Target, a CopZ zinc binding domain-containing protein from Pseudomonadota: MNDCCKKKDDAENGNTEGEFSKKASTSHCCPSNGKPYKSVKRKTLLHHILKPWSHRISIQDYFFCTDPKCDVVYFGEDDSVVHTDELRTTVWQKSSDKNAAICYCFGISKALAQLDKNIKNFVKEQTKQSNCSCETSNPSGRCCLKDFPK

Starting minibinder, 72 residues: QDIWEKFYEKILRKYLGSPEDLSSLKEMTEEEFMEDIKEYVKDLPKEEAEEFLNFAKTVFKILKADAEEENQ

Backbone model:
């Protein structure tokens, strides 16, 4: 699993040669806002798209748009797009709902994380024990710990 | 429940939700994966069946590539 949660127990998983080293730094510009965003694994978007067959997902790189003012969530190298309303999941970056999850593995909202400052440490310990699947559960495919309030 | 959603719920979610199942794809051929899928299309018109089978093949290729990358 490739994340800040991925600093766990990769006694061997953190080395994802073809996947990680090739694509982790690759970016592509969102067709809607023109800004560059980082890649996301295809299994991540397959997990979150409501009807993946309707988007003709293909063997290409995909990217995750984090802009809260943009309705595009995923887009491919061919500039195909998947919008917010085409997902099974509420993407917190696109939502004004403070109760939207920022940690999808444990269903922790931003509001809860602000009220209970110990909850970040709980999540950190759980990820050390490999009890988190951020790569698929988080629409961004990345560790949620960076999204917690200070 | 239509055929597309059945595939999603029974096949796709299995491999996305289980690291062990995903890893099993490394040893699986496309023909083995597609064997169970052919039953889904047996009563469909030819064009619709081909579209569904092509989607399933694309999913297999994606998931197998992802499984192989995770072990490296």
């Amino acid at each position: 699993m490739n994340d800040c949660c991925k600093k766990k127990d990769d006694a061997e998983n953190g080395n994802t040669e073809g996947e990680f080293s090739k694509k982790a730094s690759t970016s592509h510009c969102c067709p809607s806002n023109g800004k560059p965003y980082k890649s996301v694994k295809r299994k991540t978007l397959l997990h979150h798209i409501l009807k993946p067959w309707s988007h003709r997902i293909s063997i290409q790189d995909y990217f995750f748009c984090t802009d809260p003012k943009c309705d595009v969530v995923y887009f491919g190298e061919d500039d195909s797009v998947v919008h917010t309303d085409e997902l099974r999941t509420t993407v917190w970056q696109k939502s004004s709902d403070k109760n939207a999850a920022i940690c999808y593995c444990f269903g922790i909202s931003k509001a809860l994380a602000q009220l209970d400052k110990n909850i970040k440490n709980f999540v950190k310990e759980q990820t050390k024990q490999s009890n988190c699947s951020c790569e698929t559960s988080n629409p961004s495919g990345r560790c949620c710990l960076k999204d917690f309030p200070k | 429940q239509d055929i597309w959603e059945k595939f999603y719920e029974k096949i796709l979610r299995k491999y996305l939700g289980s690291p062990e199942d995903l890893s099993s794809l490394k040893e699986m051929t496309e023909e083995e994966f597609m064997e169970d899928i052919k039953e889904y299309v047996k009563d469909l018109p030819k064009e619709e069946a081909e579209e569904f089978l092509n989607f399933a093949k694309t999913v297999f290729k994606i998931l197998k590539a992802d499984a192989e990358e995770e072990n490296q």

The site centres on a basic helical stretch of the target (R42, K43, L46, H47), flanked by P52, W53 and loop residues such as I59 and R88. The binder meets it with helix 1 (W4, E5, Y8, L16) and helix 4 (F55, K61, I62, D66, E70). All structures and binding effects here are computed, not measured. Each design is compared with the parent, meaning the best sequence up to that point.

## Design 1: E9A+L16V

The binder with E9A+L16V should bind less avidly than the parent, which is still the starting sequence. In helix 1, L16 rests against target K43, L46 and H47, while E9 has no lasting contact. Valine has less reach, but the variant cannot be placed reliably, so neither substitution can be singled out.

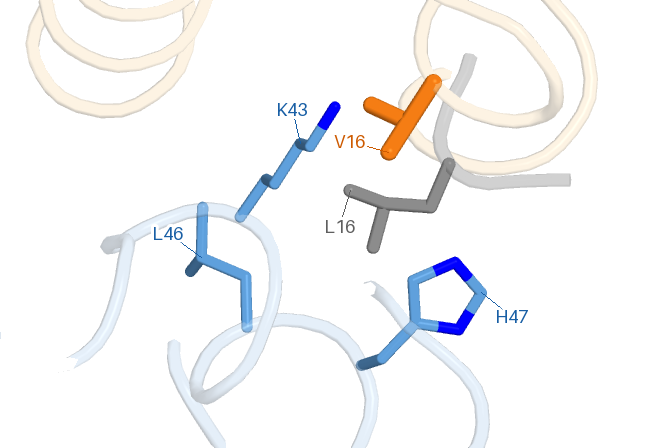
L16V beside target K43, L46 and H47, with the old side chain gray, the new one orange and target residues blue. Throughout, dashed lines are the polar contacts of just the one model drawn; some don't hold up in repeat predictions, and the text doesn't count them.

## Design 2: I62M+E69Y

The I62M+E69Y variant is predicted to be the weaker binder. Both positions are in helix 4, where I62 leans on target R42 and E69 has no regular partner. Trading a branched side chain for flexible methionine, or losing an acid near a basic surface, could each hurt. The pose is too uncertain to tell.

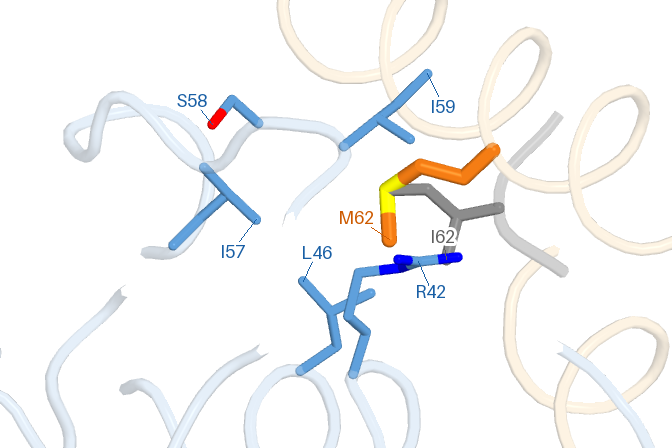
I62M with target R42, L46, I57, S58 and I59.

## Design 3: L16V+N54E+D66E

With L16V+N54E+D66E, modelled recognition of the target is better, and this becomes the parent. D66 has a salt bridge to target R42 and a hydrogen bond to the K43 backbone. The longer E66 instead lies along K41 and R42 and hydrogen-bonds to the backbone of both R42 and K43. These residues begin a helix, where exposed amides typically welcome a carboxylate.

The pose shifts, bringing binder I62 against target I57 and binder L63 against target K43, while Y8 loses some contacts. V16 gives up the leucine's packing, and position 54 stays off the interface. E66 is a plausible contributor, though it is not isolated.

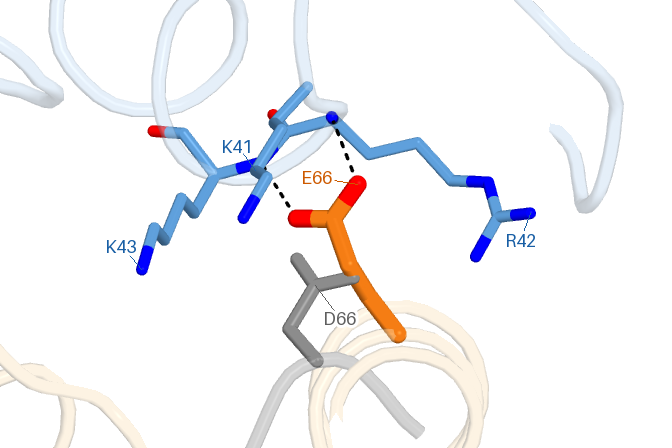
D66E with target K41, R42 and K43.

## Design 4: F55L+E66Q

F55L+E66Q likely makes a much looser binder, with no dependable pose. F55 in helix 4 sits on target P52 and W53, ring-shaped side chains that suit an aromatic partner. Leucine removes the binder's ring, while glutamine keeps the length of E66 but drops its charge. Either loss could matter.

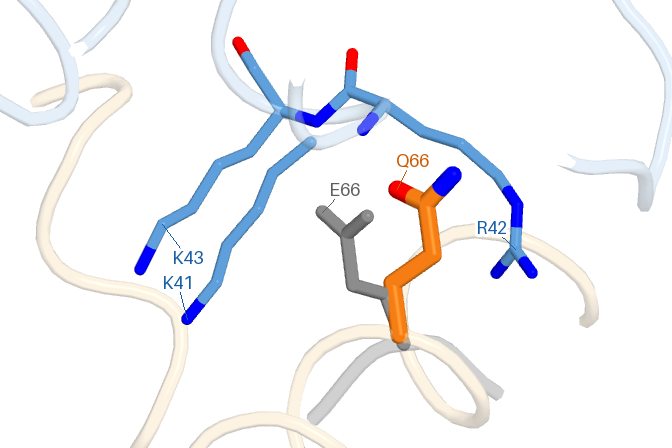
E66Q, overlaid on the parent's pose, with target K41, R42 and K43.

## Design 5: I62E+A65L+E69A

After I62E+A65L+E69A, the binder likely binds far more loosely. In the parent, I62 nestles among target R42, L46 and I57, A65 touches target I59, and E69 now pairs with target R42. No clear pose emerges, but the substitutions put charge in a largely nonpolar spot, add bulk at a close contact and remove a salt bridge.

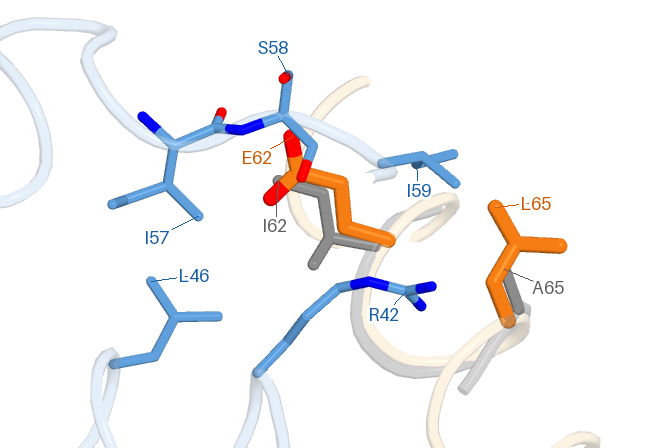
I62E and A65L, overlaid on the parent's pose, with target R42, L46, I57, S58 and I59.

## Design 6: D21A+E35A

Compared with the parent, the binder carrying D21A+E35A shows a predicted gain in affinity, and both substitutions are kept. These positions, in helices 2 and 3, have no stable target contact before or after, so direct contacts do not explain the gain. Alanine may help by favoring helix formation. The pose also moves: binder E5 and Y8 pick up contacts with target R88, while E66 loses its bond to the target's K43 backbone.

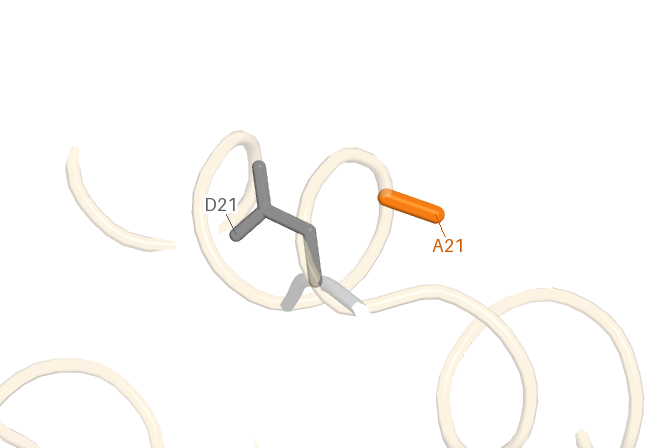
D21A, with the old binder overlaid on the new pose and no target residue near enough to draw.

## Design 7: L12M+R13E+L22W

The binder with L12M+R13E+L22W should bind more avidly, and it takes over as parent. In helix 1, M12 covers target L46 and H47, where leucine reached only L46. E13 just grazes H47 and replaces a positive charge near a basic target. In helix 2, W22 lies against target K43, which leucine hardly reached; an indole offers a broad face for a lysine chain.

Binder E5 also switches its salt bridge from target R88 to K51, and Y8 leaves R88. The credit cannot be divided among the substitutions.

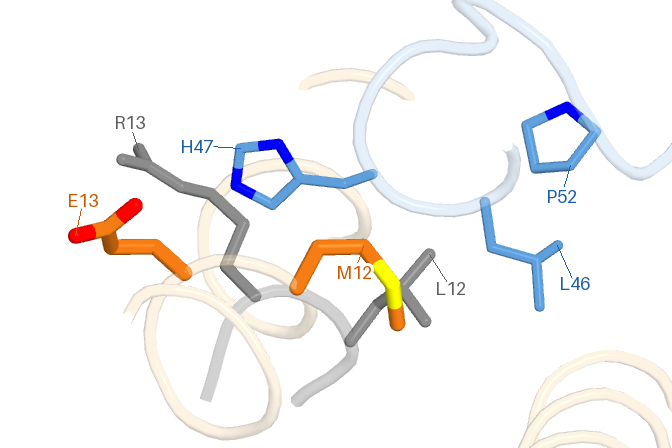
L12M and R13E with target L46, H47 and P52.

## Design 8: E9D+L63D+E70S

The E9D+L63D+E70S variant is expected to be a far weaker binder. In this parent, E9 pairs with target R88, L63 sits on target K43 and L46, and E70 bridges target K41 and K43. Shortening the first, charging the second and neutralizing the third probably disturbs both contact helices, though the resulting pose is unreliable.

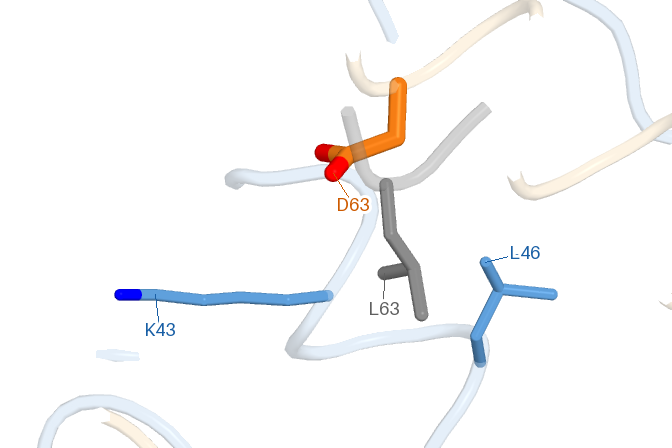
L63D, overlaid on the parent's pose, with target K43 and L46.

## Design 9: W22H+F55L+E66L

With W22H+F55L+E66L, predicted recognition is much poorer, and the binder finds no convincing placement. Histidine offers target K43 a smaller ring, and L55 again removes the aromatic partner of target P52 and W53. At position 66, leucine cannot make the hydrogen bonds that the parent's glutamate forms with the target's R42 and K43 backbone.

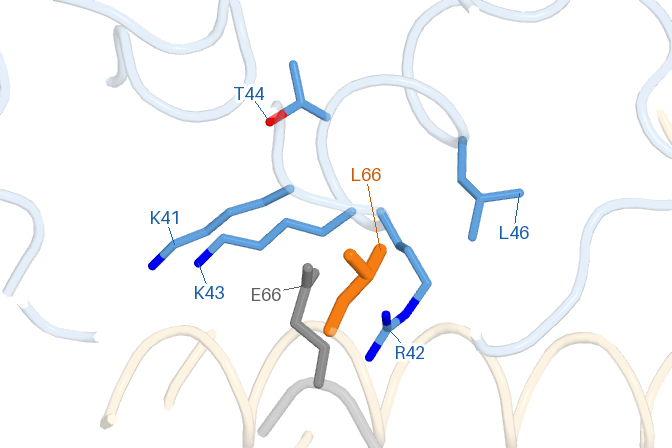
E66L, overlaid on the parent's pose, with target K41, R42, K43, T44 and L46.

## Design 10: E13H+E69M+E70Q

E13H+E69M+E70Q likely loosens binding greatly. E13 only brushes target H47, but E69 and E70, at the end of helix 4, form salt bridges to target K41, R42 and K43. Without a trustworthy pose, lost charge pairing is the simplest reading. Any relief from separating E70's charge from that of target E135 seems insufficient.

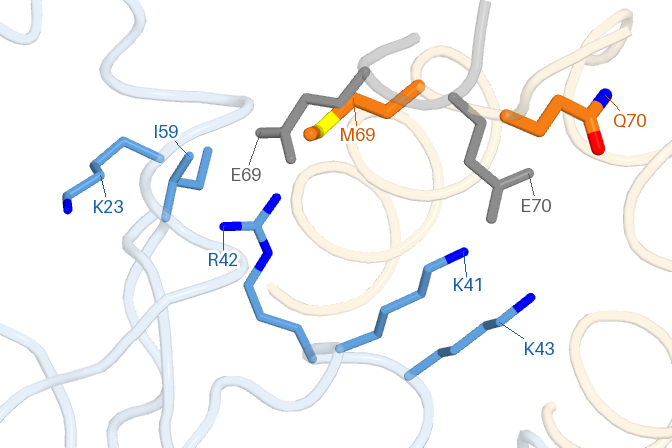
E70Q and E69M with target K23, K41, R42, K43 and I59.

## Design 11: G17M+K61R+E69Y

After G17M+K61R+E69Y, the binder likely binds much more loosely. M17, at the end of helix 1, packs against target H47 and T136, which glycine only skimmed. R61, like the lysine before it, scarcely reaches target I59. Y69 gives up the salt bridge to target R42 and touches target K22 instead. Binder E5 also loses target K51, and V16 loses target H47. The added packing apparently cannot cover these losses.

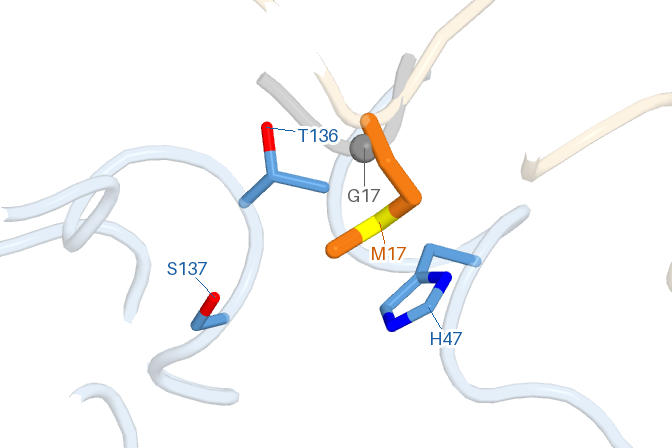
G17M with target H47, T136 and S137.

## Design 12: E5D+A65G

Relative to the parent, the binder carrying E5D+A65G shows a large predicted loss of affinity. E5 stretches across target L50, K51 and W53, with a salt bridge to K51. The shorter D5 keeps only W53 and pairs with R88 instead, so charge alone seems not to be enough here. G65 loses the contact with target I59, barely reaches R42 and may destabilize helix 4. Binder V16 also loses its hold on target H47 and T136.

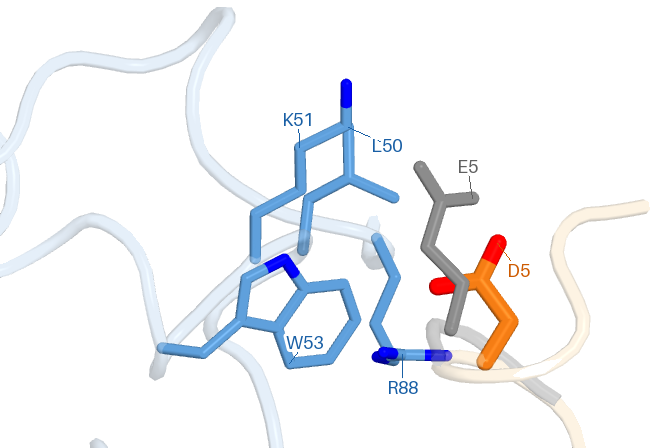
E5D with target L50, K51, W53 and R88.

## Design 13: F55W+E66D

The binder with F55W+E66D should bind far less avidly, and its pose is unresolved. Both substitutions preserve chemical class but change size. Tryptophan may crowd target P52 and W53, and aspartate may be too short to reproduce E66's pair of backbone bonds. The starting binder did dock with D66, so aspartate does not rule out a pose in itself.

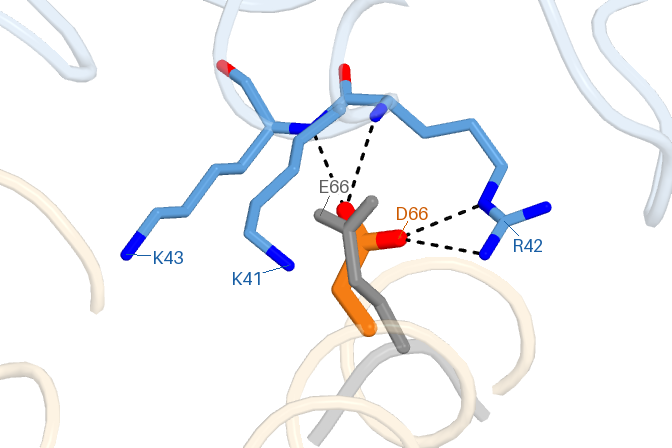
E66D with target K41, R42 and K43.

## Design 14: K46E+A56M

The K46E+A56M variant is modelled as the stronger binder and becomes the parent. Neither helix 4 position holds a contact with the target, before or after. Elsewhere, binder E13 gains a hydrogen bond to target H47, and binder I62 leaves target L46. A more negative binder may suit the basic site, but the contacts offer no direct explanation.

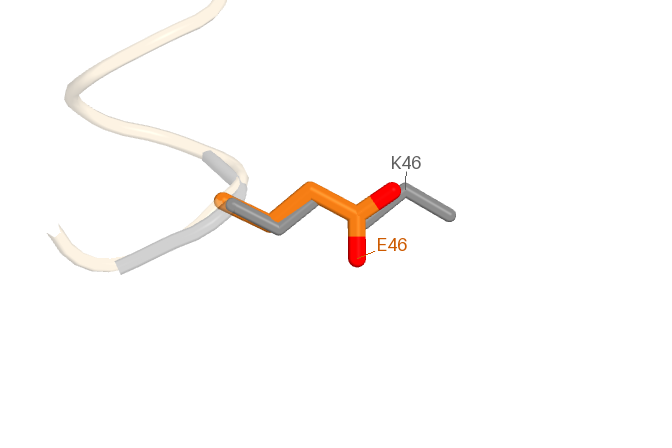
K46E, with no target residue near enough to draw.

## Design 15: V16A+L63F+E66P

With V16A+L63F+E66P, computed recognition is far poorer. A16 keeps target H47 but loses K43, and its backbone hydrogen bond moves from T136 to H47. F63 touches target K43 and L46, as leucine did. P66 loses all of the glutamate's contacts and probably distorts helix 4, making it the leading suspect. The pose shifts too, separating binder E9 from target R88 and M12 from target L46.

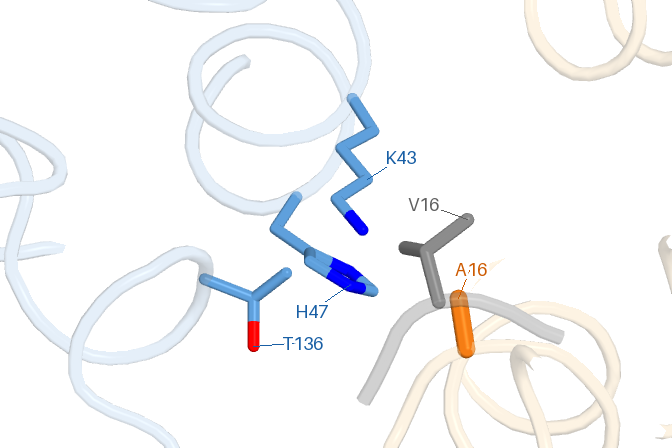
V16A with target K43, H47 and T136.

## Design 16: L63I+E66L+Q72E

L63I+E66L+Q72E likely gives a much looser binder that cannot be placed with confidence. Isoleucine changes the shape facing target K43 and L46, and Q72, at the binder's tail, has no regular contact to lose. L66 again removes the backbone hydrogen bonds, and a new acid at the tail does not appear to compensate.

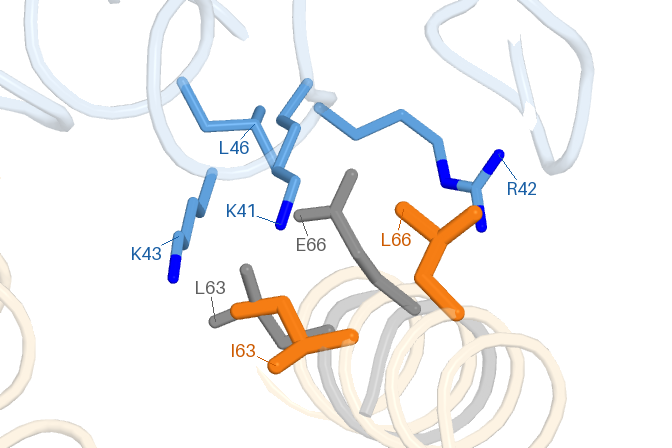
E66L and L63I, overlaid on the parent's pose, with target K41, R42, K43 and L46.

## Design 17: M12Q+E66S

After M12Q+E66S, the binder likely binds far more weakly. Glutamine puts a polar amide where M12 covers target L46 and H47. Serine can hydrogen-bond, but lacks the reach and charge that E66 brings to target R42 and K43. Both are plausible costs, and no reliable pose is available to separate them.

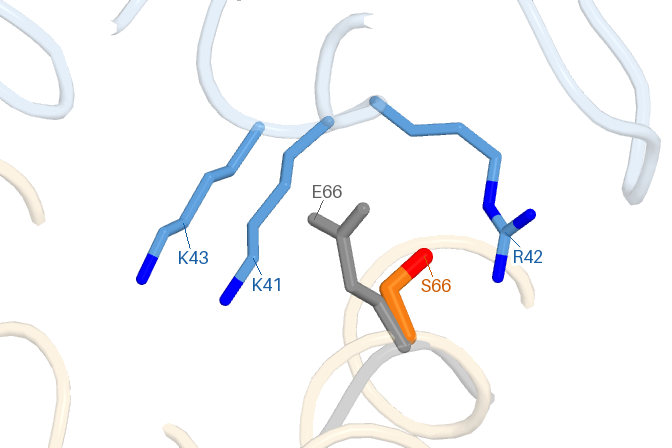
E66S, overlaid on the parent's pose, with target K41, R42 and K43.

## Design 18: Y8M+V59Y

Compared with the parent, the binder carrying Y8M+V59Y shows a predicted loss of affinity. Y8 in helix 1 fits against target L46, P52 and W53 and hydrogen-bonds to the L46 backbone. M8, lacking ring and hydroxyl, keeps only W53. In helix 4, Y59 makes fuller contact with target L46 than valine did, but this seems a poor trade, since binder E9, M12 and E13 also lose contacts.

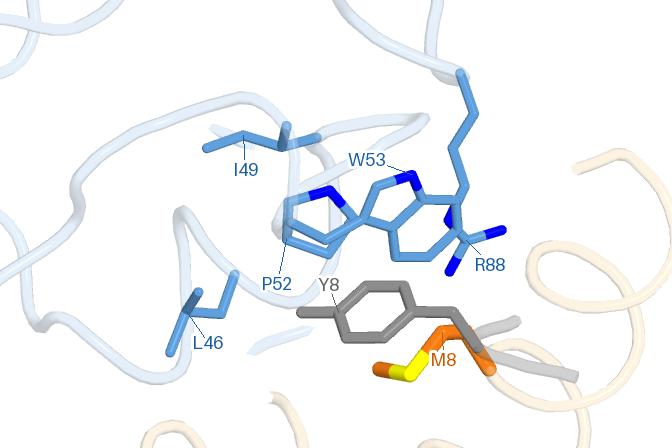
Y8M with target L46, I49, P52, W53 and R88.

## Design 19: E5Q+A65W+E66W

The binder with E5Q+A65W+E66W should bind much less avidly, and it has no well-defined pose. Q5 cannot form the salt bridge to target K51. The adjacent tryptophans probably crowd target I59 and the K41 to K43 stretch, while also removing E66's carboxylate.

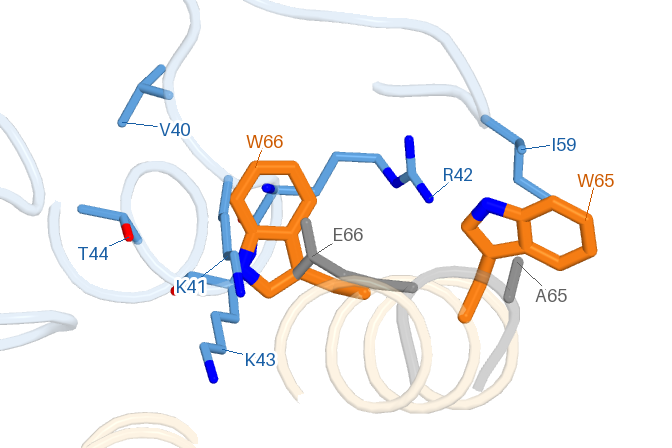
E66W and A65W, overlaid on the parent's pose, with target V40, K41, R42, K43, T44 and I59.

## What the predictions favor

Design 14 is the best overall, with a confidently modelled interface and predicted binding far stronger than the start. It carries L12M+R13E+L16V+D21A+L22W+E35A+K46E+N54E+A56M+D66E.

Final sequence: QDIWEKFYEKIMEKYVGSPEAWSSLKEMTEEEFMADIKEYVKDLPEEEAEEFLEFMKTVFKILKAEAEEENQ

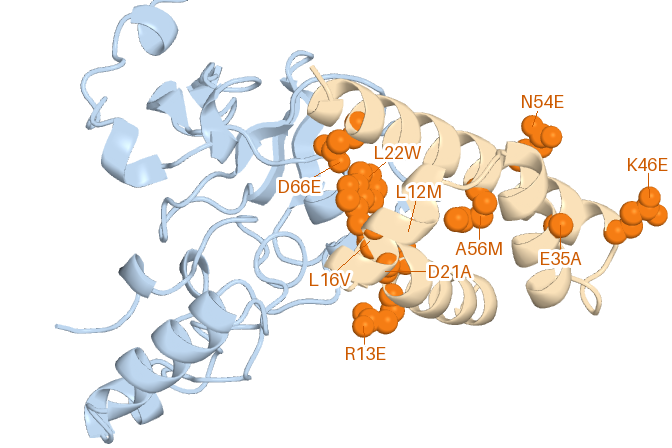
The final complex, with the target pale blue, the binder pale orange and side chains that differ from the start as orange spheres.

The predictions favor acids facing the target's K41, R42 and K43: binder E66 for backbone hydrogen bonds, with E69 and E70 for salt bridges. Every design replacing E66 fares far worse, although each carries other substitutions too. On helix 1, glutamates at 5, 9 and 13 reach target K51, R88 and H47, respectively.

Between these polar contacts, the models favor fitted packing. Binder W4, Y8 and F55 supply rings around target W53, with Y8 also bonding to the L46 backbone. Binder M12, V16, W22 and L63 together cover target K43, L46 and H47, while I62 and the small A65 meet target I59.

The changes to avoid, judging from these combined substitutions, are shortening or neutralizing the interface glutamates, making positions 12, 62 or 63 polar, replacing Y8 or F55, and putting bulky residues, glycine or proline at 65 and 66.